The site on sex-regulated protein janus-A, from Neoptera, posed a mixed chemical problem: exposed hydrophobic side chains along a helical stretch lay next to a surface carrying both acidic and basic groups. A binder had to cover the first while accommodating the second. The starting design was a two-helix minibinder of 75 residues. Nothing was measured; all structures and effects on binding were computed predictions.

Target sequence: MFIKRILNNSFRNLSNLIKMSIDARLDAVPLVEIDSGIFKYVLIKVYGKEDSDGKESQKSIVRGFLRAEWHADIYEEVSTSIRALGLDCECLGGGRIEHKKNEKRIKVYGYSQGYGKADHEEAKKILLTKYRNYEIECSDEGY

Starting binder, the first parent sequence: EEDLSTYAQAEKNYMAKLETLIKLLKEFLARKDISEEERKQAEKLLKQTKKDYKNVIKSHRKRQKKKKAKAKLKS

Predicted structure:
């Protein structure tokens, strides 16, 4: 009678370590990065690449910068950083943010001609994870 | 409260997770009951994890230098 090797435990532990790696990389991507003032924003879905068995690790993030002339400038910069972490991503649309830091107010509105209109209510939920005590308004109007 | 501060905290959290993962991968590789395939996969993951750790340390140090320099200019 052979003493059973602990192969199942070793393989199960390796799978957990692989999952830890994917989750750590995904967690390293902040949910929100925006400036103050009025600027274009994009909503981005970020994916883990590992575990095609139906266990998908993903999250949506909000990005918007005063320095960006186009929505594509934001997405190209952010997607480059995300792919450098071994993750993938997709732009879910864009718009504009007015961030009045002194008043603790944010307005999310407009659309991207190239990427379409982002789901501003989803962007609001994500913004609230960082700006908990802010008043955040969504509008389907404007540009 | 700047966006730079938010990134710095995220980088610290990420560094801590990578340190833990490196320790666990080394412990896994020290086991004598793992297959050759499992060993190769874990070694590849460990090499990548160490590389990512070095990169995030560099990013964190650059961010802290930028934050410190900005604070000096305001004084």
């Amino acid at each position: 009678m052979f003493i059973k090797r602990i192969l199942n435990n070793s393989f199960r532990n390796l799978s957990n370590l692989i999952k830890m790696s994917i989750d750590a990389r995904l967690d390293a991507v902040p949910l929100v990065e925006i400036d103050s003032g009025i600027f274009k924003y994009v909503l981005i879905k970020v994916y883990g690449k590992e575990d095609s068995d139906g266990k998908e690790s993903q999250k949506s993030i909000v990005r918007g910068f005063l320095r960006a002339e186009w929505h594509a400038d934001i997405y190209e910069e952010v997607s480059t950083s995300i792919r450098a972490l071994g993750l993938d991503c997709e732009c879910l649309g864009g718009g504009r943010i007015e961030h009045k830091k002194n008043e603790k107010r944010i307005k999310v509105y407009g659309y991207s001609q190239g990427y379409g209109k982002a789901d501003h209510e989803e962007a609001k939920k994500i913004l609230l994870t960082k700006y908990r005590n802010y008043e955040i308004e969504c509008s389907d109007e404007g540009y | 409260e700047e966006d730079l501060s938010t990134y710095a905290q995220a980088e610290k959290n990420y560094m801590a997770k990578l340190e833990t993962l490196i320790k666990l991968l080394k412990e896994f590789l020290a086991r004598k009951d793992i297959s050759e395939e499992e060993r190769k996969q874990a070694e590849k993951l460990l090499k990548q994890t160490k590389k990512d750790y070095k990169n995030v340390i560099k990013s964190h140090r650059k961010r802290q230098k930028k934050k410190k320099a900005k604070a000096k200019l305001k004084s």

## Variant 1

D3N + K17N + E27A neutralised binder Asp3, near target Asp35; Lys17, which touched target Ala24 and paired with target Asp27; and Glu27, which had no steady partner. The modelled interface deteriorated sharply, with no reliable placement of the binder. Losing the salt bridge may have contributed, but no change was isolated.

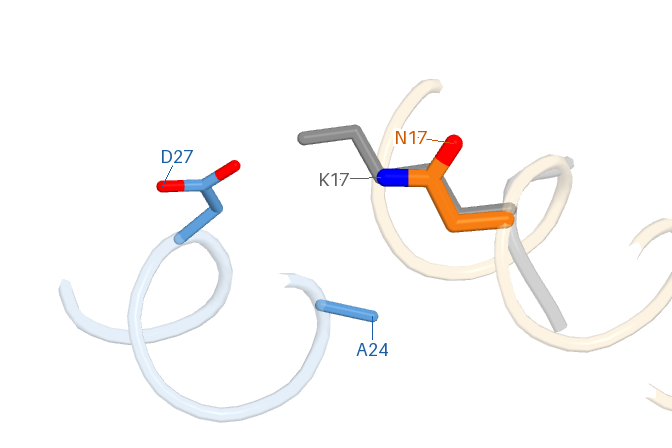
K17N overlaid on the parent pose near target Ala24 and Asp27, with the old side chain gray, the new orange and target residues blue. Only one of the repeated predictions is pictured each time, with dashes for its possible hydrogen bonds; the text counts only contacts that most of the models share.

## Variant 2

In Y7R + R31Q + K50Q, binder Tyr7 had rested against target Pro30 and Glu33, loop residue Arg31 had grazed target Asn13, and Lys50 had lacked a regular contact. The modelled interface improved, and this became the parent sequence. The binder shifted, Arg7 formed a salt bridge with target Glu33, and Leu21 left target Met20. The new charge pair was a plausible, though unisolated, cause.

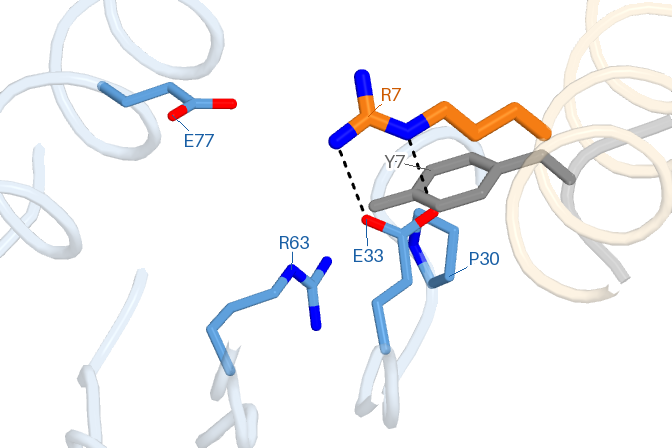
Y7R among target Pro30, Glu33, Arg63 and Glu77.

## Variant 3

L21Y enlarged a first-helix leucine seated against target Leu17 and Ser21. A large deterioration of the modelled interface followed, leaving no dependable pose. The spot probably could not accommodate a bulky ring with a polar tip.

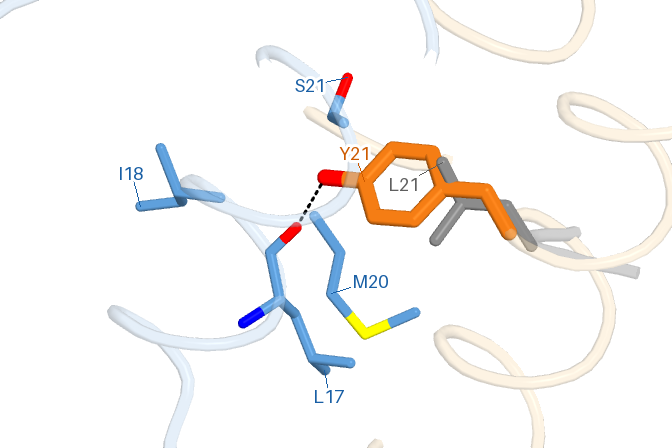
L21Y beside target Leu17, Ile18, Met20 and Ser21.

## Variant 4

D3N alone removed the charge from binder Asp3, which now lacked a steady partner. The modelled interface improved, and the change was carried forward. Asn3 lay against target Glu33 and hydrogen-bonded to target Lys130 and the Ile34 backbone, while binder Glu2 gained target Lys101 and Tyr131. A neutral amide, able to donate hydrogen bonds, likely suited this partly acidic patch.

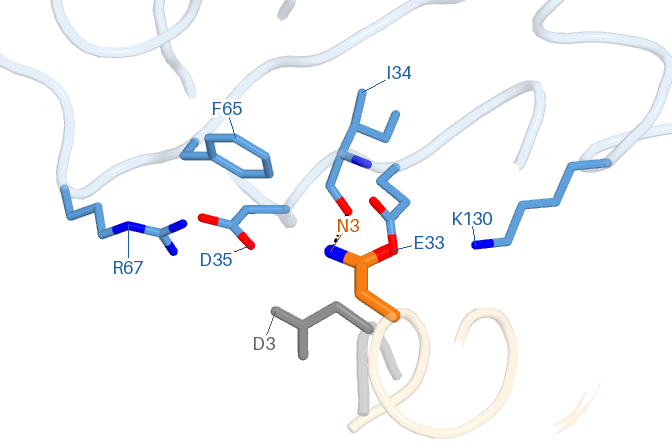
D3N near target Glu33, Ile34, Asp35 and Lys130.

## Variant 5

N3H + F28Q + E38W + L45H replaced the hydrogen-bonding Asn3 and three binder residues on the target's helical stretch: Phe28 (on Asn13, Leu14 and Leu17), Glu38 (on Leu14) and Leu45 (on Ile18). The modelled interface deteriorated severely. The binder moved elsewhere, with Trp38 on target Trp70 and His45 hydrogen-bonded to target Asp73 and Glu76. Polar replacements for hydrophobic residues may have undermined the original pose.

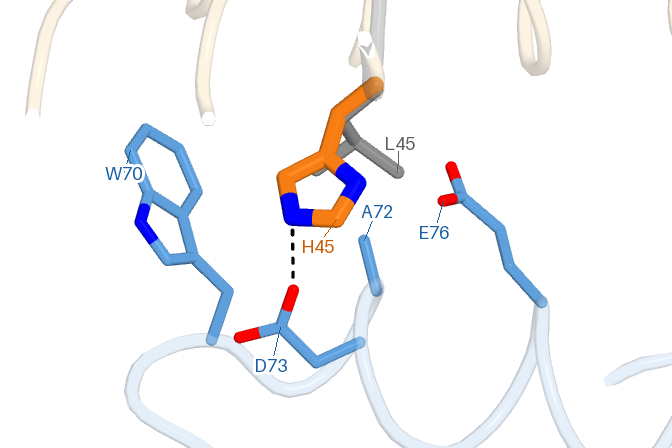
L45H near target Trp70, Ala72, Asp73 and Glu76, with the parent overlaid on the new pose.

## Variant 6

S59T added a methyl group to a second-helix serine without lasting target contacts. The modelled interface was essentially unchanged. Thr59 found no partner either, which probably explained the indifference.

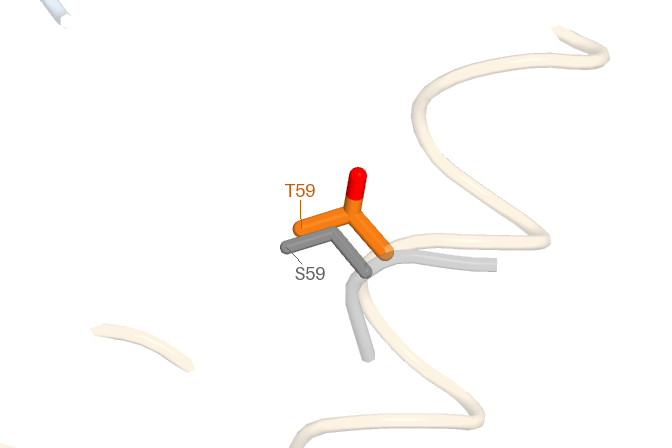
S59T, with no target residue nearby.

## Variant 7

E2W + F28L + E38V removed binder Glu2, which paired with target Lys101 and Lys130 and hydrogen-bonded to Tyr131, and shrank binder Phe28 and Glu38 around target Leu14. The modelled interface deteriorated greatly, and no convincing pose emerged. Both ends of the contact surface were probably disturbed together.

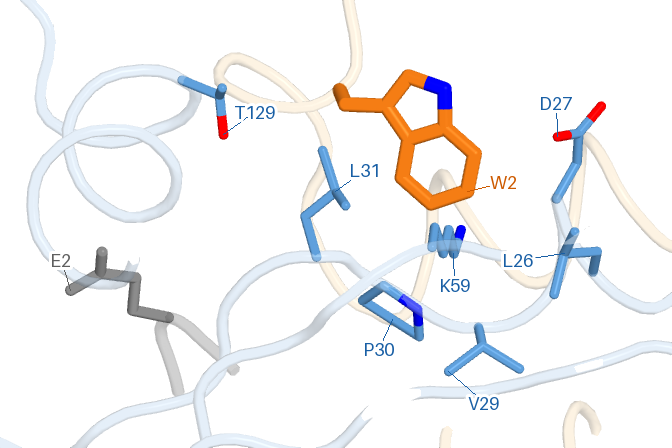
E2W overlaid on the parent pose near target Asp27, Pro30, Lys59 and Thr129.

## Variant 8

L24F put a ring where binder Leu24 met target Leu17 and Met20. The modelled interface held level, so the parent sequence stayed. Phe24 kept both contacts and reached target Phe11, suggesting that extra hydrophobic coverage here offered little.

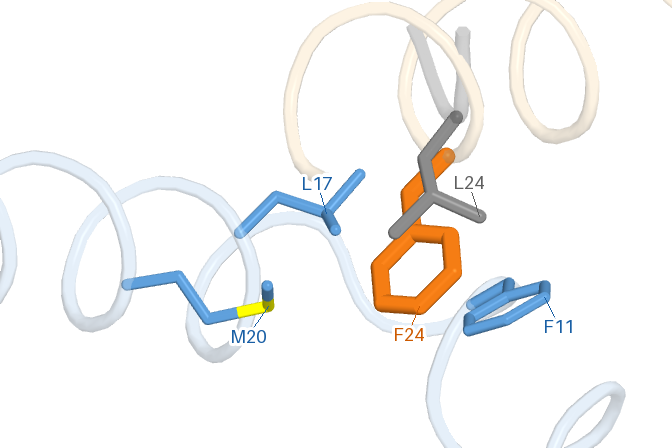
L24F with target Phe11, Leu17 and Met20.

## Variant 9

L24S + R61K + L73A made the same leucine small and polar and altered two second-helix residues outside the interface. Again the modelled interface neither improved nor deteriorated appreciably, and the changes were dropped. Ser24 only brushed target Phe11 and Leu17, so packing from this position appeared dispensable.

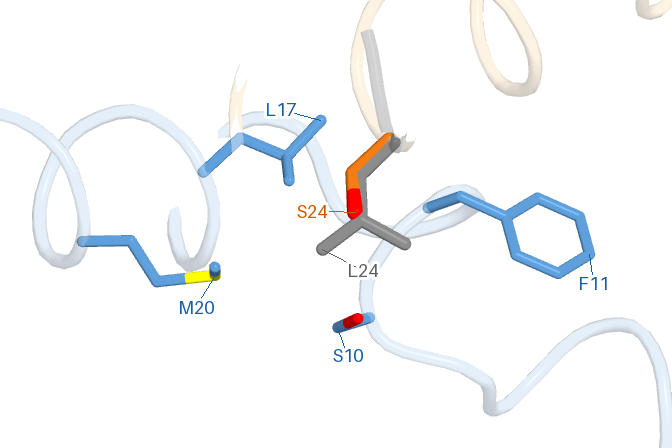
L24S with target Ser10, Phe11, Leu17 and Met20.

## Variant 10

R7D reversed the charge of binder Arg7, which lay on target Pro30 and paired with Glu33, close to target Arg63. The modelled interface deteriorated. Asp7 merely grazed target Lys130, and binder Glu2 lost its salt bridges and hydrogen bond. Repulsion from target Glu33 may have displaced this end of the helix.

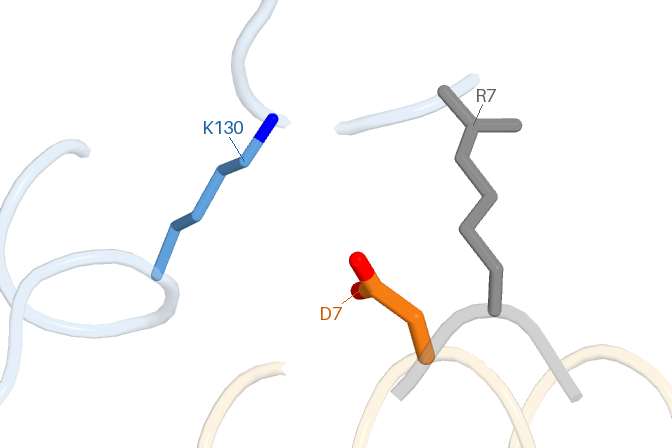
R7D near target Lys130, with the parent overlaid on the new pose.

## Variant 11

E2I + F28Y + L45N + D52E altered the binder's Glu2 (paired with target lysines), Phe28 (on target leucines), Leu45 (on target Ile18) and Asp52 (paired with target Arg25). Deterioration of the modelled interface was severe, and the binder could not be placed reliably. Lost charge pairing and added polarity at the hydrophobic patch were both plausible causes.

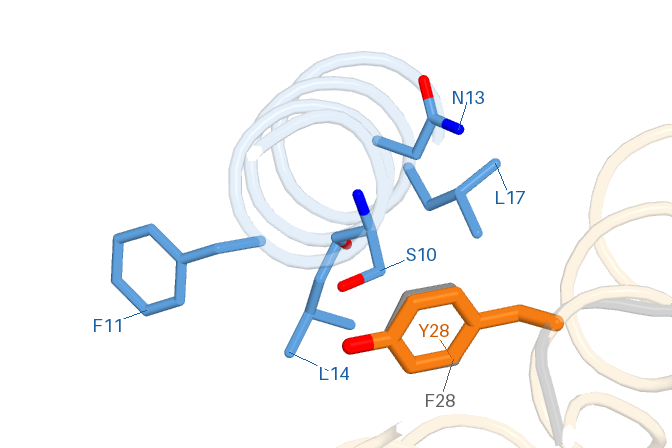
F28Y overlaid on the parent pose near target Asn13, Leu14 and Leu17.

## Variant 12

N3Y + L21I + Q41V exchanged the binder's hydrogen-bonding Asn3, Leu21 on target Leu17 and Ser21, and Gln41 on target Leu14. The modelled interface deteriorated markedly. Tyr3 held no steady contact, and Glu2 lost its salt bridge to target Lys130. Ile21 met target Met20 and Ser21, Val41 kept target Leu14, and Ala10 gained target Pro30. The broken polar network seemed the likeliest cost.

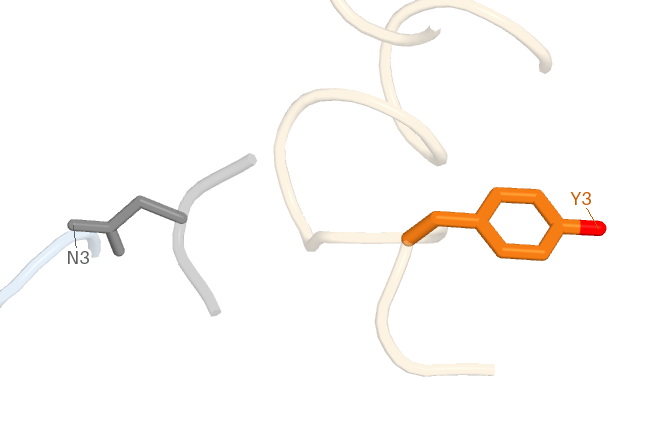
N3Y, with the parent overlaid on the new pose and no target residue nearby.

## Variant 13

N3Q + E38V + D52E lengthened binder Asn3, bonded to target Ile34 and Lys130, and Asp52, paired with target Arg25, while replacing Glu38 on target Leu14. The modelled interface deteriorated. Val38 kept its contact, but Gln3 and Glu52 only skimmed the target, and Glu2 lost its polar bonds. These interactions apparently depended on side-chain length as well as functional group.

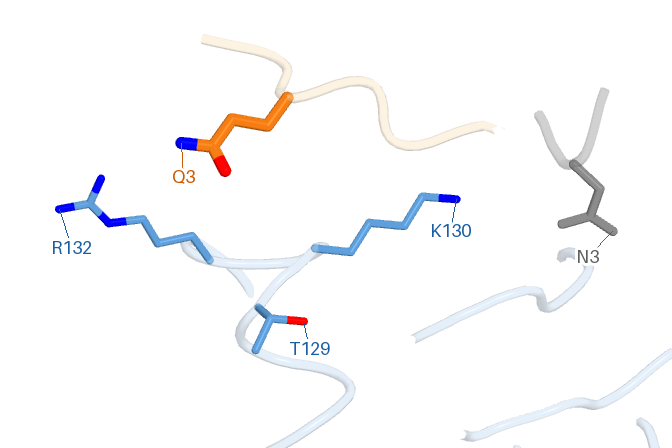
N3Q near target Thr129, Lys130 and Arg132, with the parent overlaid on the new pose.

## Variant 14

E2Y + R7Q + L25Y + F28S removed the salt-bridging charges of binder Glu2 and Arg7 and replaced Leu25 and Phe28, both on target Leu17. The modelled interface deteriorated steeply, with no credible pose. Polar and hydrophobic contacts probably both suffered, though their shares could not be separated.

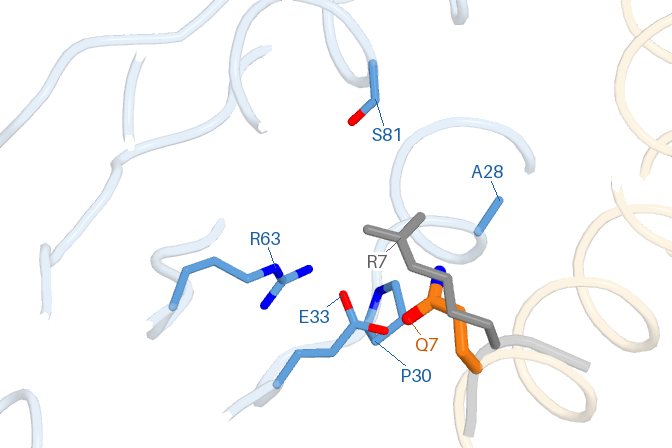
R7Q overlaid on the parent pose near target Pro30, Glu33 and Arg63.

## Variant 15

L21A + Q41H + A42K trimmed binder Leu21, on target Leu17 and Ser21, and changed Gln41 and Ala42, which respectively contacted and grazed target Leu14. The result was a far poorer modelled interface and an uncertain pose. A gap at position 21 or a charge beside the target leucine could have been responsible.

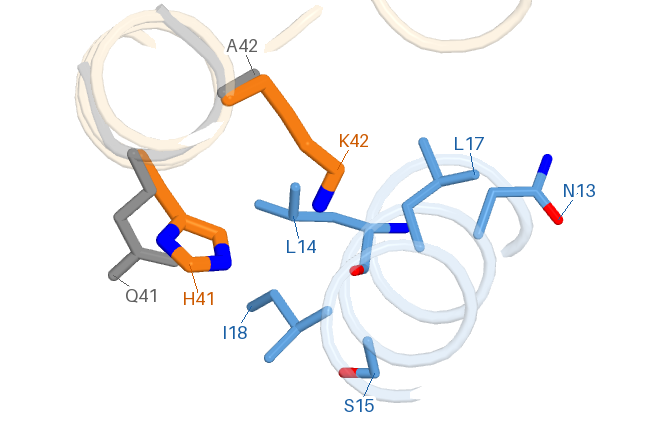
Q41H + A42K overlaid on the parent pose near target Leu14, Ser15 and Ile18.

## Variant 16

K17N + L24S + E27A + K67L changed binder Lys17 (on target Ala24 and paired with Asp27), Leu24 (on target Leu17 and Met20), and the unengaged Glu27 and Lys67. The modelled interface improved, giving a new parent sequence. Asn17 kept target Ala24 without the salt bridge, while Ser24 and Ala27 made only glancing contacts. Binder Ala10 gained target Pro30, and Asn3 lost its bond to target Lys130.

These contacts did not explain the gain. Every change from variant 1 was now present, suggesting that their effects depended on the surrounding sequence.

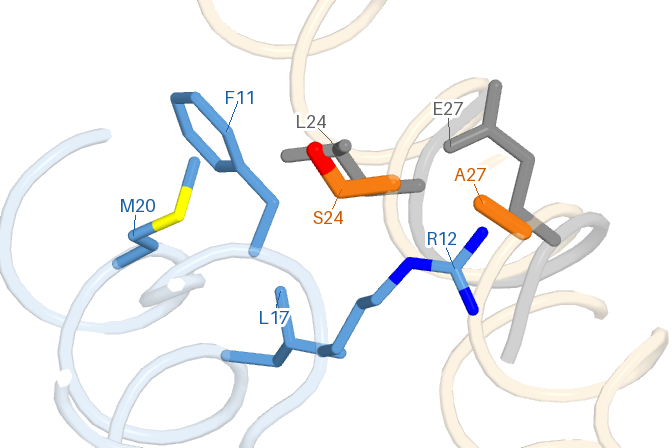
L24S + E27A with target Phe11, Arg12, Leu17 and Met20.

## Variant 17

N17D + L25K + F28I introduced charges at binder Asn17, on target Ala24, and Leu25, on target Leu17, and removed the ring covering target Arg12, Asn13, Leu14 and Leu17. The modelled interface deteriorated drastically, leaving no trustworthy pose. An acid near target Asp27, a lysine against a hydrophobic surface and the missing ring may all have contributed.

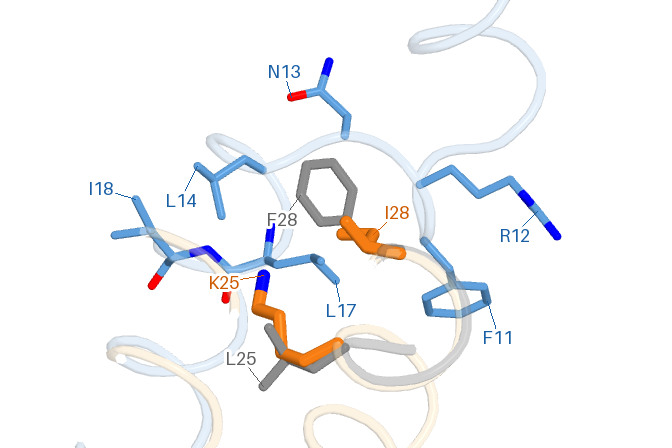
F28I + L25K overlaid on the parent pose near target Asn13, Leu14, Leu17 and Ile18.

## Final design

Variant 16 was the best overall, with a modelled interface greatly improved over the start. It carried D3N + Y7R + K17N + L24S + E27A + R31Q + K50Q + K67L.

Final sequence: EENLSTRAQAEKNYMANLETLIKSLKAFLAQKDISEEERKQAEKLLKQTQKDYKNVIKSHRKRQKKLKAKAKLKS

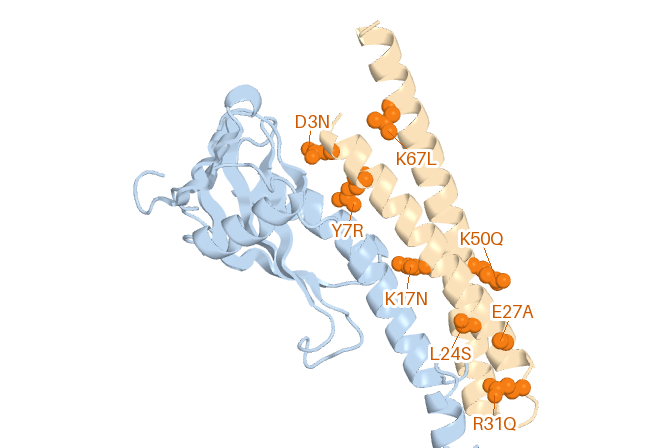
The final complex, with the target pale blue, the binder pale orange and side chains differing from the start as orange spheres.

The predictions favored closely matched polar groups at the start of the binder's first helix: an acid at position 2 for target Lys101 and Lys130, a short neutral amide at 3 for the target Ile34 backbone, and arginine at 7 for target Glu33. Further along, binder Tyr14 covered target Ala24 and Ala28, and Asp52 paired with target Arg25.

Over target Leu14, Leu17 and Ile18, the models favored keeping the binder's hydrophobic Leu21, Leu25, Phe28 and Leu45, flanked by Glu38 and Gln41, although of these only Leu21 was changed alone. Position 24 accepted large or small side chains. The predictions argued against aspartate at 7 and tyrosine at 21 and, from combined changes only, against larger residues at 3, losing the acid at 2, or putting polar side chains into the hydrophobic cluster.